# Mutations in a nanobody against methionine–tRNA ligase

The target is methionine–tRNA ligase from a Berkelbacteria bacterium, possibly a single domain of it.

Target sequence: MVTIEDWQKLDVRIGTIISAELVPETDKLVKFEIDLGSEKRQIVGGFAPSYPDPKALIGKQVPVLCNLEPRTLRGLESNGMVLAASTTEGGPAALHPDQFVANGTVVR

Starting nanobody, numbered sequentially: QVQLVESGGGLVQAGGSLRLSCAASGSISSFNLIGWYRQAPGKQRELVAVITDSGSTGYADSVEGRSTISSDNAKNTVYLQLSSLKPEDTAVYYCNAKGGSLTGWGKSYDYWGQGTQVTVSS

This is the structural model for those sequences.
Amino acid sequence: MVTIEDWQKLDVRIGTIISAELVPETDKLVKFEIDLGSEKRQIVGGFAPSYPDPKALIGKQVPVLCNLEPRTLRGLESNGMVLAASTTEGGPAALHPDQFVANGTVVR
Amino acid sequence: QVQLVESGGGLVQAGGSLRLSCAASGSISSFNLIGWYRQAPGKQRELVAVITDSGSTGYADSVEGRSTISSDNAKNTVYLQLSSLKPEDTAVYYCNAKGGSLTGWGKSYDYWGQGTQVTVSS
Repeated sequence: MVTIEDWQKLDVRIGTIISAELVPETDKLVKFEIDLGSEKRQIVGGFAPSYPDPKALIGKQVPVLCNLEPRTLRGLESNGMVLAASTTEGGPAALHPDQFVANGTVVR
Repeated sequence: QVQLVESGGGLVQAGGSLRLSCAASGSISSFNLIGWYRQAPGKQRELVAVITDSGSTGYADSVEGRSTISSDNAKNTVYLQLSSLKPEDTAVYYCNAKGGSLTGWGKSYDYWGQGTQVTVSS
């Protein structure tokens, strides 16, 4: 069981995708640059199976887990996670707020 | 209500350059995202470039390396500099501004200009 206090440890915010590129020589990875209002971040995620032209995501907003431990994927620094719905057949489906909000808006 | 007015379009020879302007009737710093889109005859509207209120920029593949989006907050104007123009760049170019307001109780702003024609001759 997860407590509300456990949930409250996660820092999830809305950011705008300003760059999205396939990572060369991988099947699944997209490198994002995401504007979170007070900062920009590079985040790498397995979005290519659902988004083979990931630049179509530029200008769209997504929820970002901001306090995930940084990691390196294929030589690229990844500072967070873009949250998505995990599908059984095609990879992730992007999530977007129903209404456009300020970058950095907290998700709870 | 904010009005967006594009200007700077016209006829240009291939290899040439143009600077498009998008003048806003209100402060552009209040928008979270301002972008340029274009639509050629018989085609769907496509993204060209975006700029955020923090100055971050993004570009479509078709114009990356040949375009620069910038803003002048004092003039409430966003610019798109296009260079090395090709006949394929012929389109109506539209300015778009998007913003949300948490104090507006879920209101979301999405404004479009009327467009400016760019025609690139070979």

All structures and binding effects described here come from prediction, not from measurement.

1. The starting nanobody serves as the template, the best design so far. Mutating S to T at position 56, in CDR2, gives a large predicted loss. The serine hydrogen-bonds to target D35 and rests against target I18 and K40, whereas the candidate cannot be placed reliably on the target. Threonine keeps the hydroxyl, so its added methyl group may crowd the site or turn that hydroxyl away.

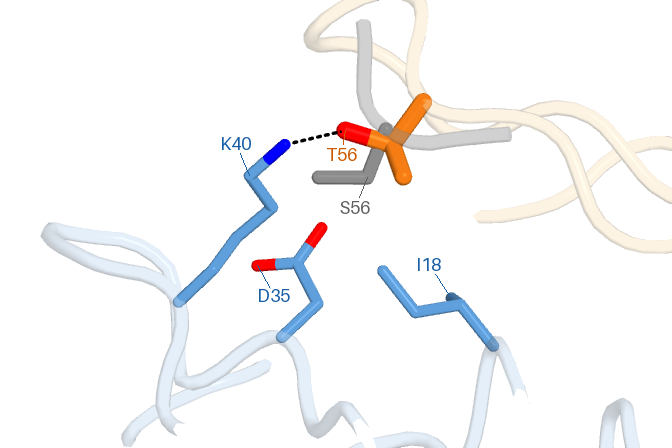
S to T at position 56 near target I18, D35 and K40, with the old side chain gray, the new one orange and target residues blue. Throughout, dashed lines are the polar contacts of just the one model drawn; the text counts only contacts that most of the models share.

2. With S to Y at position 54, also in CDR2, predicted binding is essentially unchanged. The serine's hydrogen bond to target D35 disappears, and the tyrosine lies against target G37 and S38. The new packing may offset the lost bond. The template keeps S54.

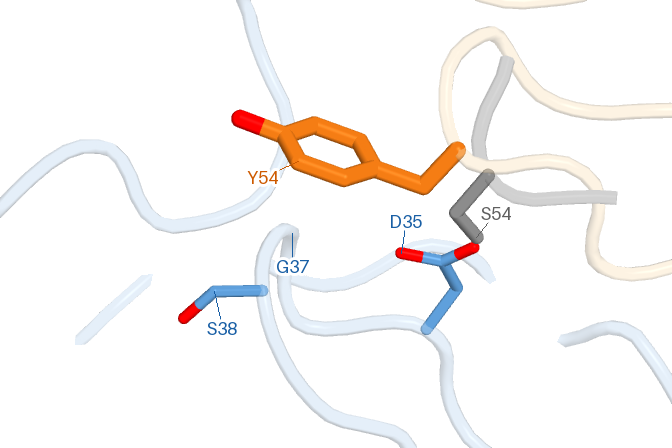
S to Y at position 54, with target D35, G37 and S38.

3. The mutation S to V at position 108, in CDR3, is computed to be unfavorable. Serine hydrogen-bonds to the backbone of target F100, which the nonpolar side chain of valine cannot do. That probably contributes to the loss, although the candidate's binding geometry is uncertain.

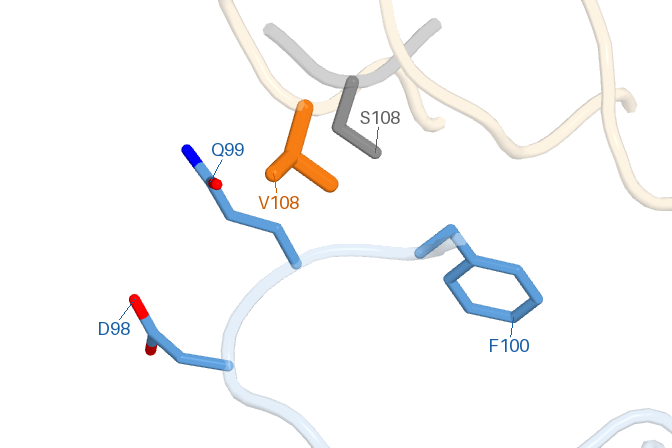
S to V at position 108, with target D98, Q99 and F100.

4. Changing S to R at position 56 makes the modelled interaction weaker, and no dependable complex emerges. Arginine could in principle pair with target D35, but it is far longer than serine and brings positive charge near target K40. As with threonine, limited room is a plausible explanation.

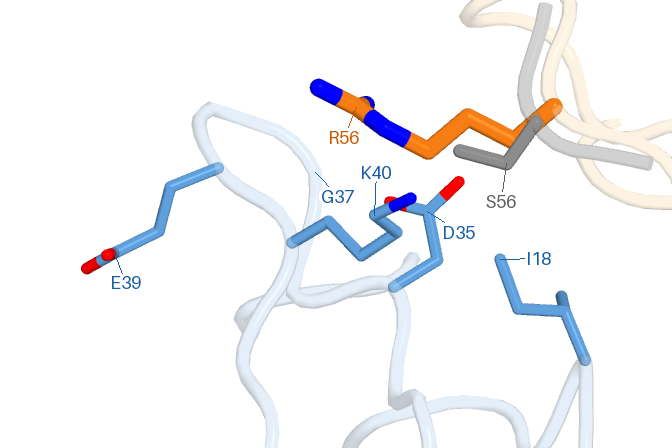
S to R at position 56, with target I18, D35 and K40 among the residues shown.

5. The mutation L to N at position 33, in CDR1, brings a predicted gain. Leucine packs against target T16, G59 and F100. Asparagine gives up G59, keeps the other two contacts and adds hydrogen bonds to target T16 and N103. An amide seems to suit this partly polar patch better than a hydrocarbon does. This candidate becomes the template.

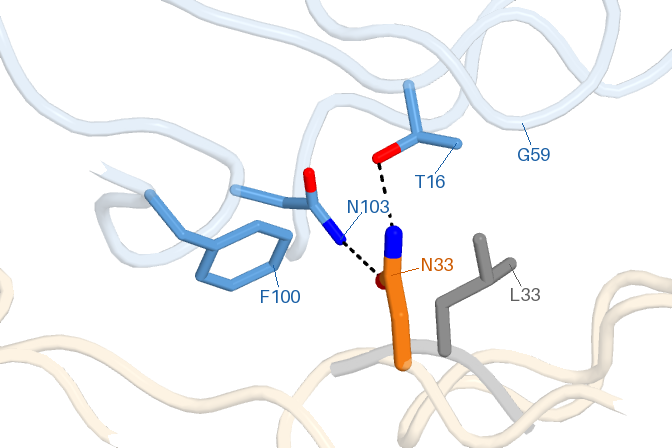
L to N at position 33, with target T16, G59, F100 and N103.

6. After N to S at position 33, predicted binding is much weaker, and the nanobody has no well-defined placement. Polarity alone is evidently insufficient. Serine is probably too short to bridge target T16 and N103, or to pack against target F100 as both asparagine and leucine do.

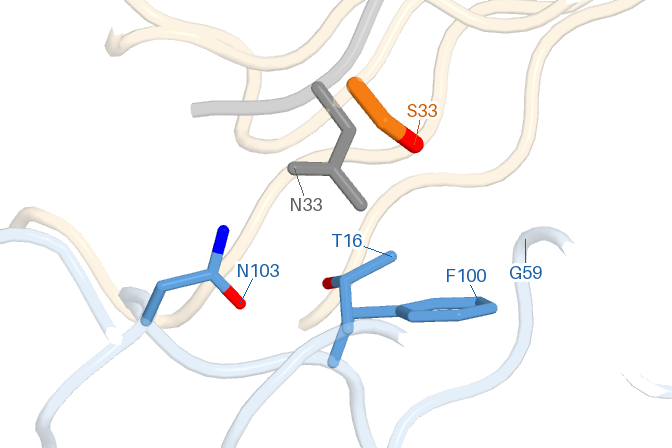
N to S at position 33, with target T16, G59, F100 and N103.

7. Replacing G with L at position 99, in CDR3, is computed to be about neutral. Both residues only graze target F100, so the extra hydrophobic bulk appears to find nothing to grip. The template stays as it is.

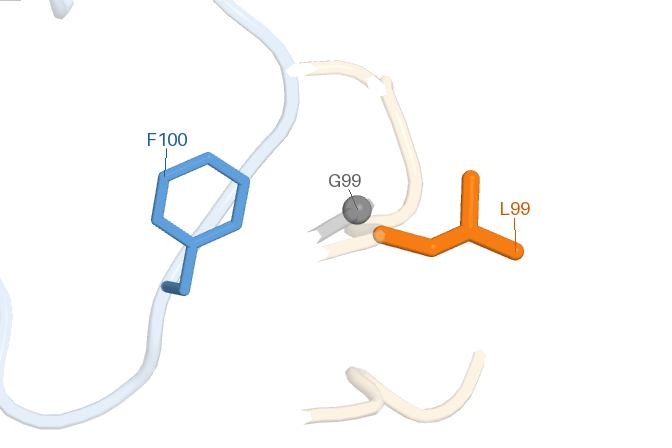
G to L at position 99, with target F100.

8. The candidate with S to W at position 101, in CDR3, is expected to be a much weaker binder. Serine lightly brushes target A102 and T105, while tryptophan makes no consistent contact with the target. Such minor contacts do not explain so large a loss; the bulky ring may disturb the loop.

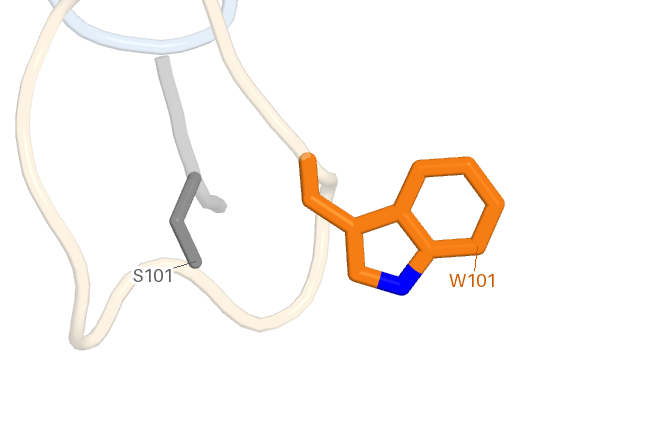
S to W at position 101, with the old binder laid onto the new pose and no target residue near enough to draw.

9. Three mutations, N to D at position 32, G to K at position 58 and S to Y at position 101, together give a large predicted loss. In the template, N32 of CDR1 packs against target F100 and A102, G58 of CDR2 skims target I18 and I58, and S101 skims target A102 and T105. The candidate's placement is unresolved. The aromatic ring at 101 recalls candidate 8, but either new charge could also be responsible.

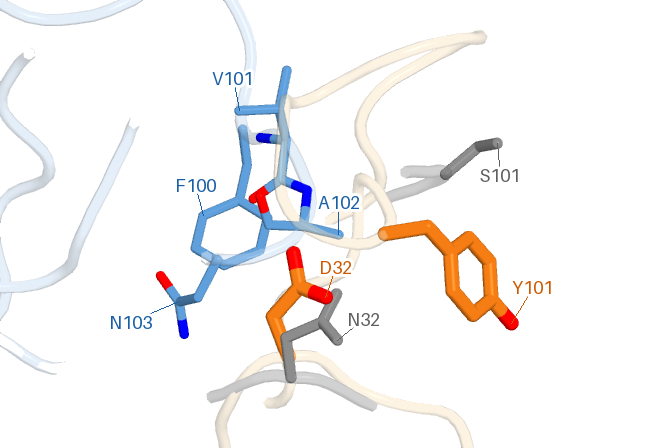
N to D at position 32 and S to Y at position 101, laid onto the template's pose beside target F100 through N103.

10. Combining Y to H at position 59, L to A at position 102 and S to E at position 108 is computed to be unfavorable. Histidine, in CDR2, keeps the tyrosine's faint contacts with target I18 and I58 and adds one with target K55. Alanine, in CDR3, only brushes target A102 and T105, where leucine packs against both and against target G104. Glutamate retains the hydrogen bond to the target F100 backbone and packs against target Q99 and F100. Preserving that bond therefore does not ensure a good outcome, but no single mutation can be blamed.

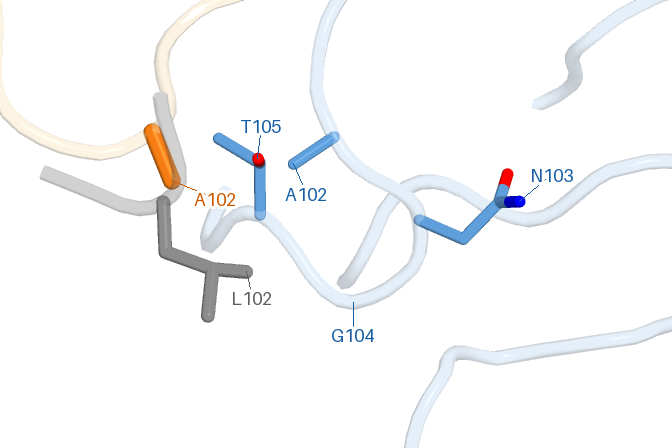
L to A at position 102, with target A102 through T105.

11. With N to Q at position 32, the modelled interaction gets stronger. Both amides pack against target F100 and A102, so the contacts offer no clear explanation. The extra methylene of glutamine may allow a closer fit. Q32 joins N33 in the template.

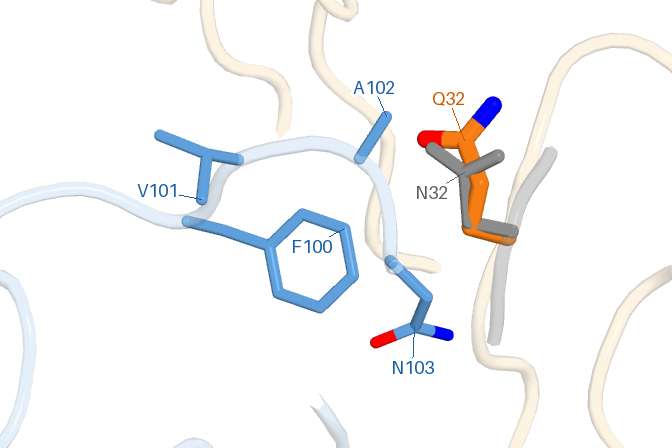
N to Q at position 32, with target F100 through N103.

12. Predicted binding is much weaker with Q to L at position 32, V to E at position 50 and S to V at position 108. No trustworthy complex is obtained. The mutations remove the amide beside target F100 and A102, put a charge in CDR2 where valine lightly touches target I58 and G59, and remove the hydroxyl that bonds to the target F100 backbone. Valine at 108 is unfavorable alone in candidate 3, but its share here is unknown.

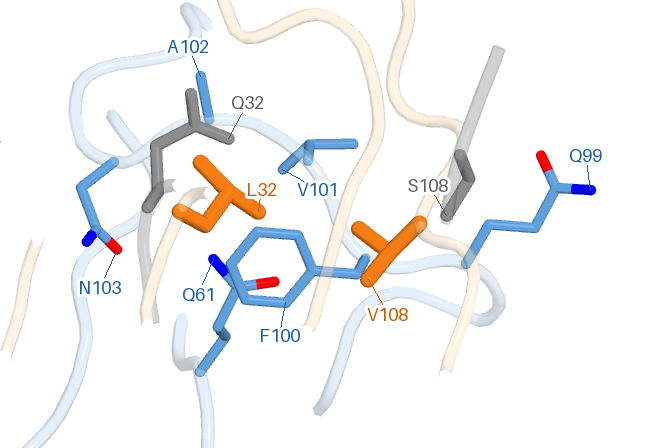
Q to L at position 32 and S to V at position 108, laid onto the template's pose near target Q99, F100 and A102.

13. The set Q to P at position 32, T to L at position 52 and K to Y at position 98 produces a large predicted loss and leaves the binding geometry uncertain. Proline constrains the CDR1 backbone, leucine cannot reproduce the hydrogen bond from T52 in CDR2 to target D35, and tyrosine replaces a flexible CDR3 side chain lying against target F100. Any of these could matter.

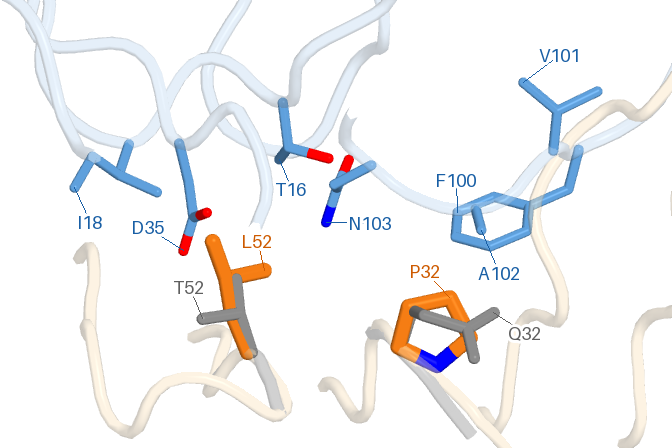
T to L at position 52 and Q to P at position 32, laid onto the template's pose near target D35, F100 and A102.

14. Mutating S to I at position 56 is computed to be strongly unfavorable, with no reliable placement on the target. In this template, serine packs against target I18 and D35 and hydrogen-bonds to the latter. Isoleucine removes the hydroxyl and adds branching. The losses with threonine, arginine and isoleucine together suggest a site with little room beyond serine.

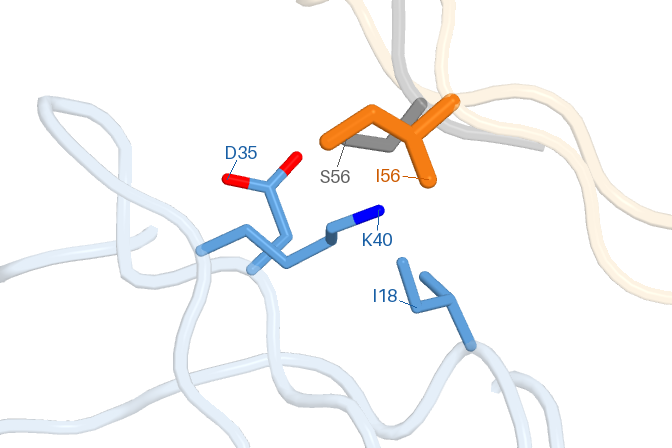
S to I at position 56, with target I18, D35 and K40.

15. The candidate with D to S at position 53, G to S at position 99 and W to R at position 105 is expected to be a stronger binder. Positions 53 in CDR2 and 105 in CDR3 make no lasting target contact before or after, and position 99 still only grazes target F100. Direct contacts thus leave the gain unexplained. Loop shape or the more positive net charge may contribute, but the mutations are not tested separately. All three enter the template.

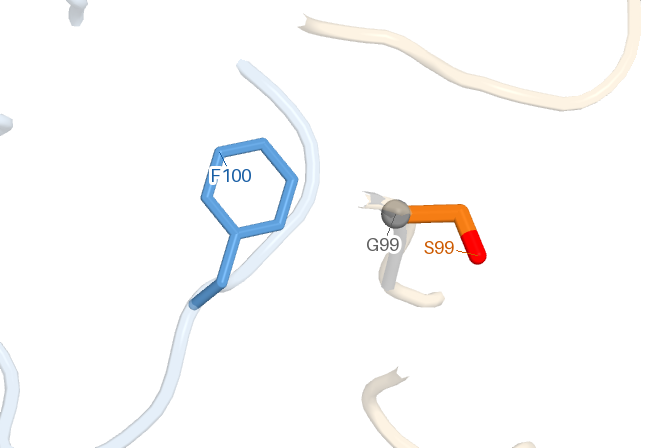
G to S at position 99, with target F100.

16. Changing L to G at position 102 leaves the modelled interaction about the same. Leucine packs against target A102 and G104, whereas glycine just brushes target A102 and T105. This packing appears dispensable, which cautions against blaming alanine for the loss in candidate 10. The template retains L102.

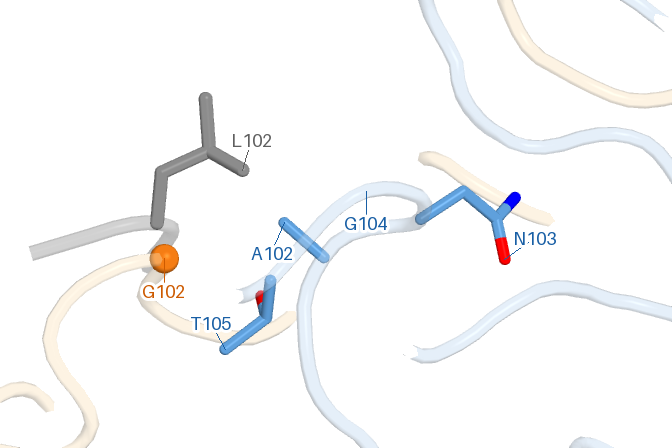
L to G at position 102, with target A102 through T105.

The best design is candidate 15, which carries Q32, N33, S53, S99 and R105. Its interface is modelled with confidence, and its predicted binding is much stronger than that of the starting nanobody.

Final sequence: QVQLVESGGGLVQAGGSLRLSCAASGSISSFQNIGWYRQAPGKQRELVAVITSSGSTGYADSVEGRSTISSDNAKNTVYLQLSSLKPEDTAVYYCNAKSGSLTGRGKSYDYWGQGTQVTVSS

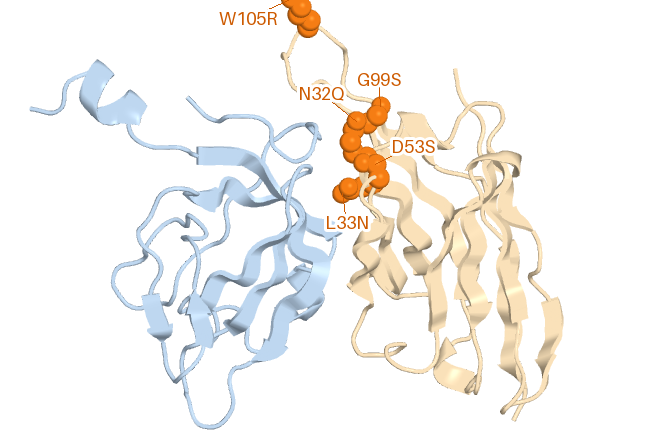
The final complex, with the target pale blue, the binder pale orange and side chains that differ from the start as orange spheres.

For this target, the predictions favor well-sized polar side chains around two sites. At target F100 and its surroundings, they favor glutamine at binder position 32 and asparagine at 33, the latter bonding to target T16 and N103. Binder K98 adds packing against F100, and S108 bonds to its backbone. At target D35, binder T52, S54 and S56 supply hydrogen bonds, with serine preferred at 56 and tyrosine tolerated at 54. In the framework, binder L47 packs against target I58, while D61 and E64 form salt bridges with target K55, although these three positions are untested.

The predictions also favor keeping S53, S99 and R105 as a group, and they tolerate leucine at 99 or glycine at 102. They argue against larger side chains at 56, serine at 33, valine at 108 and tryptophan at 101.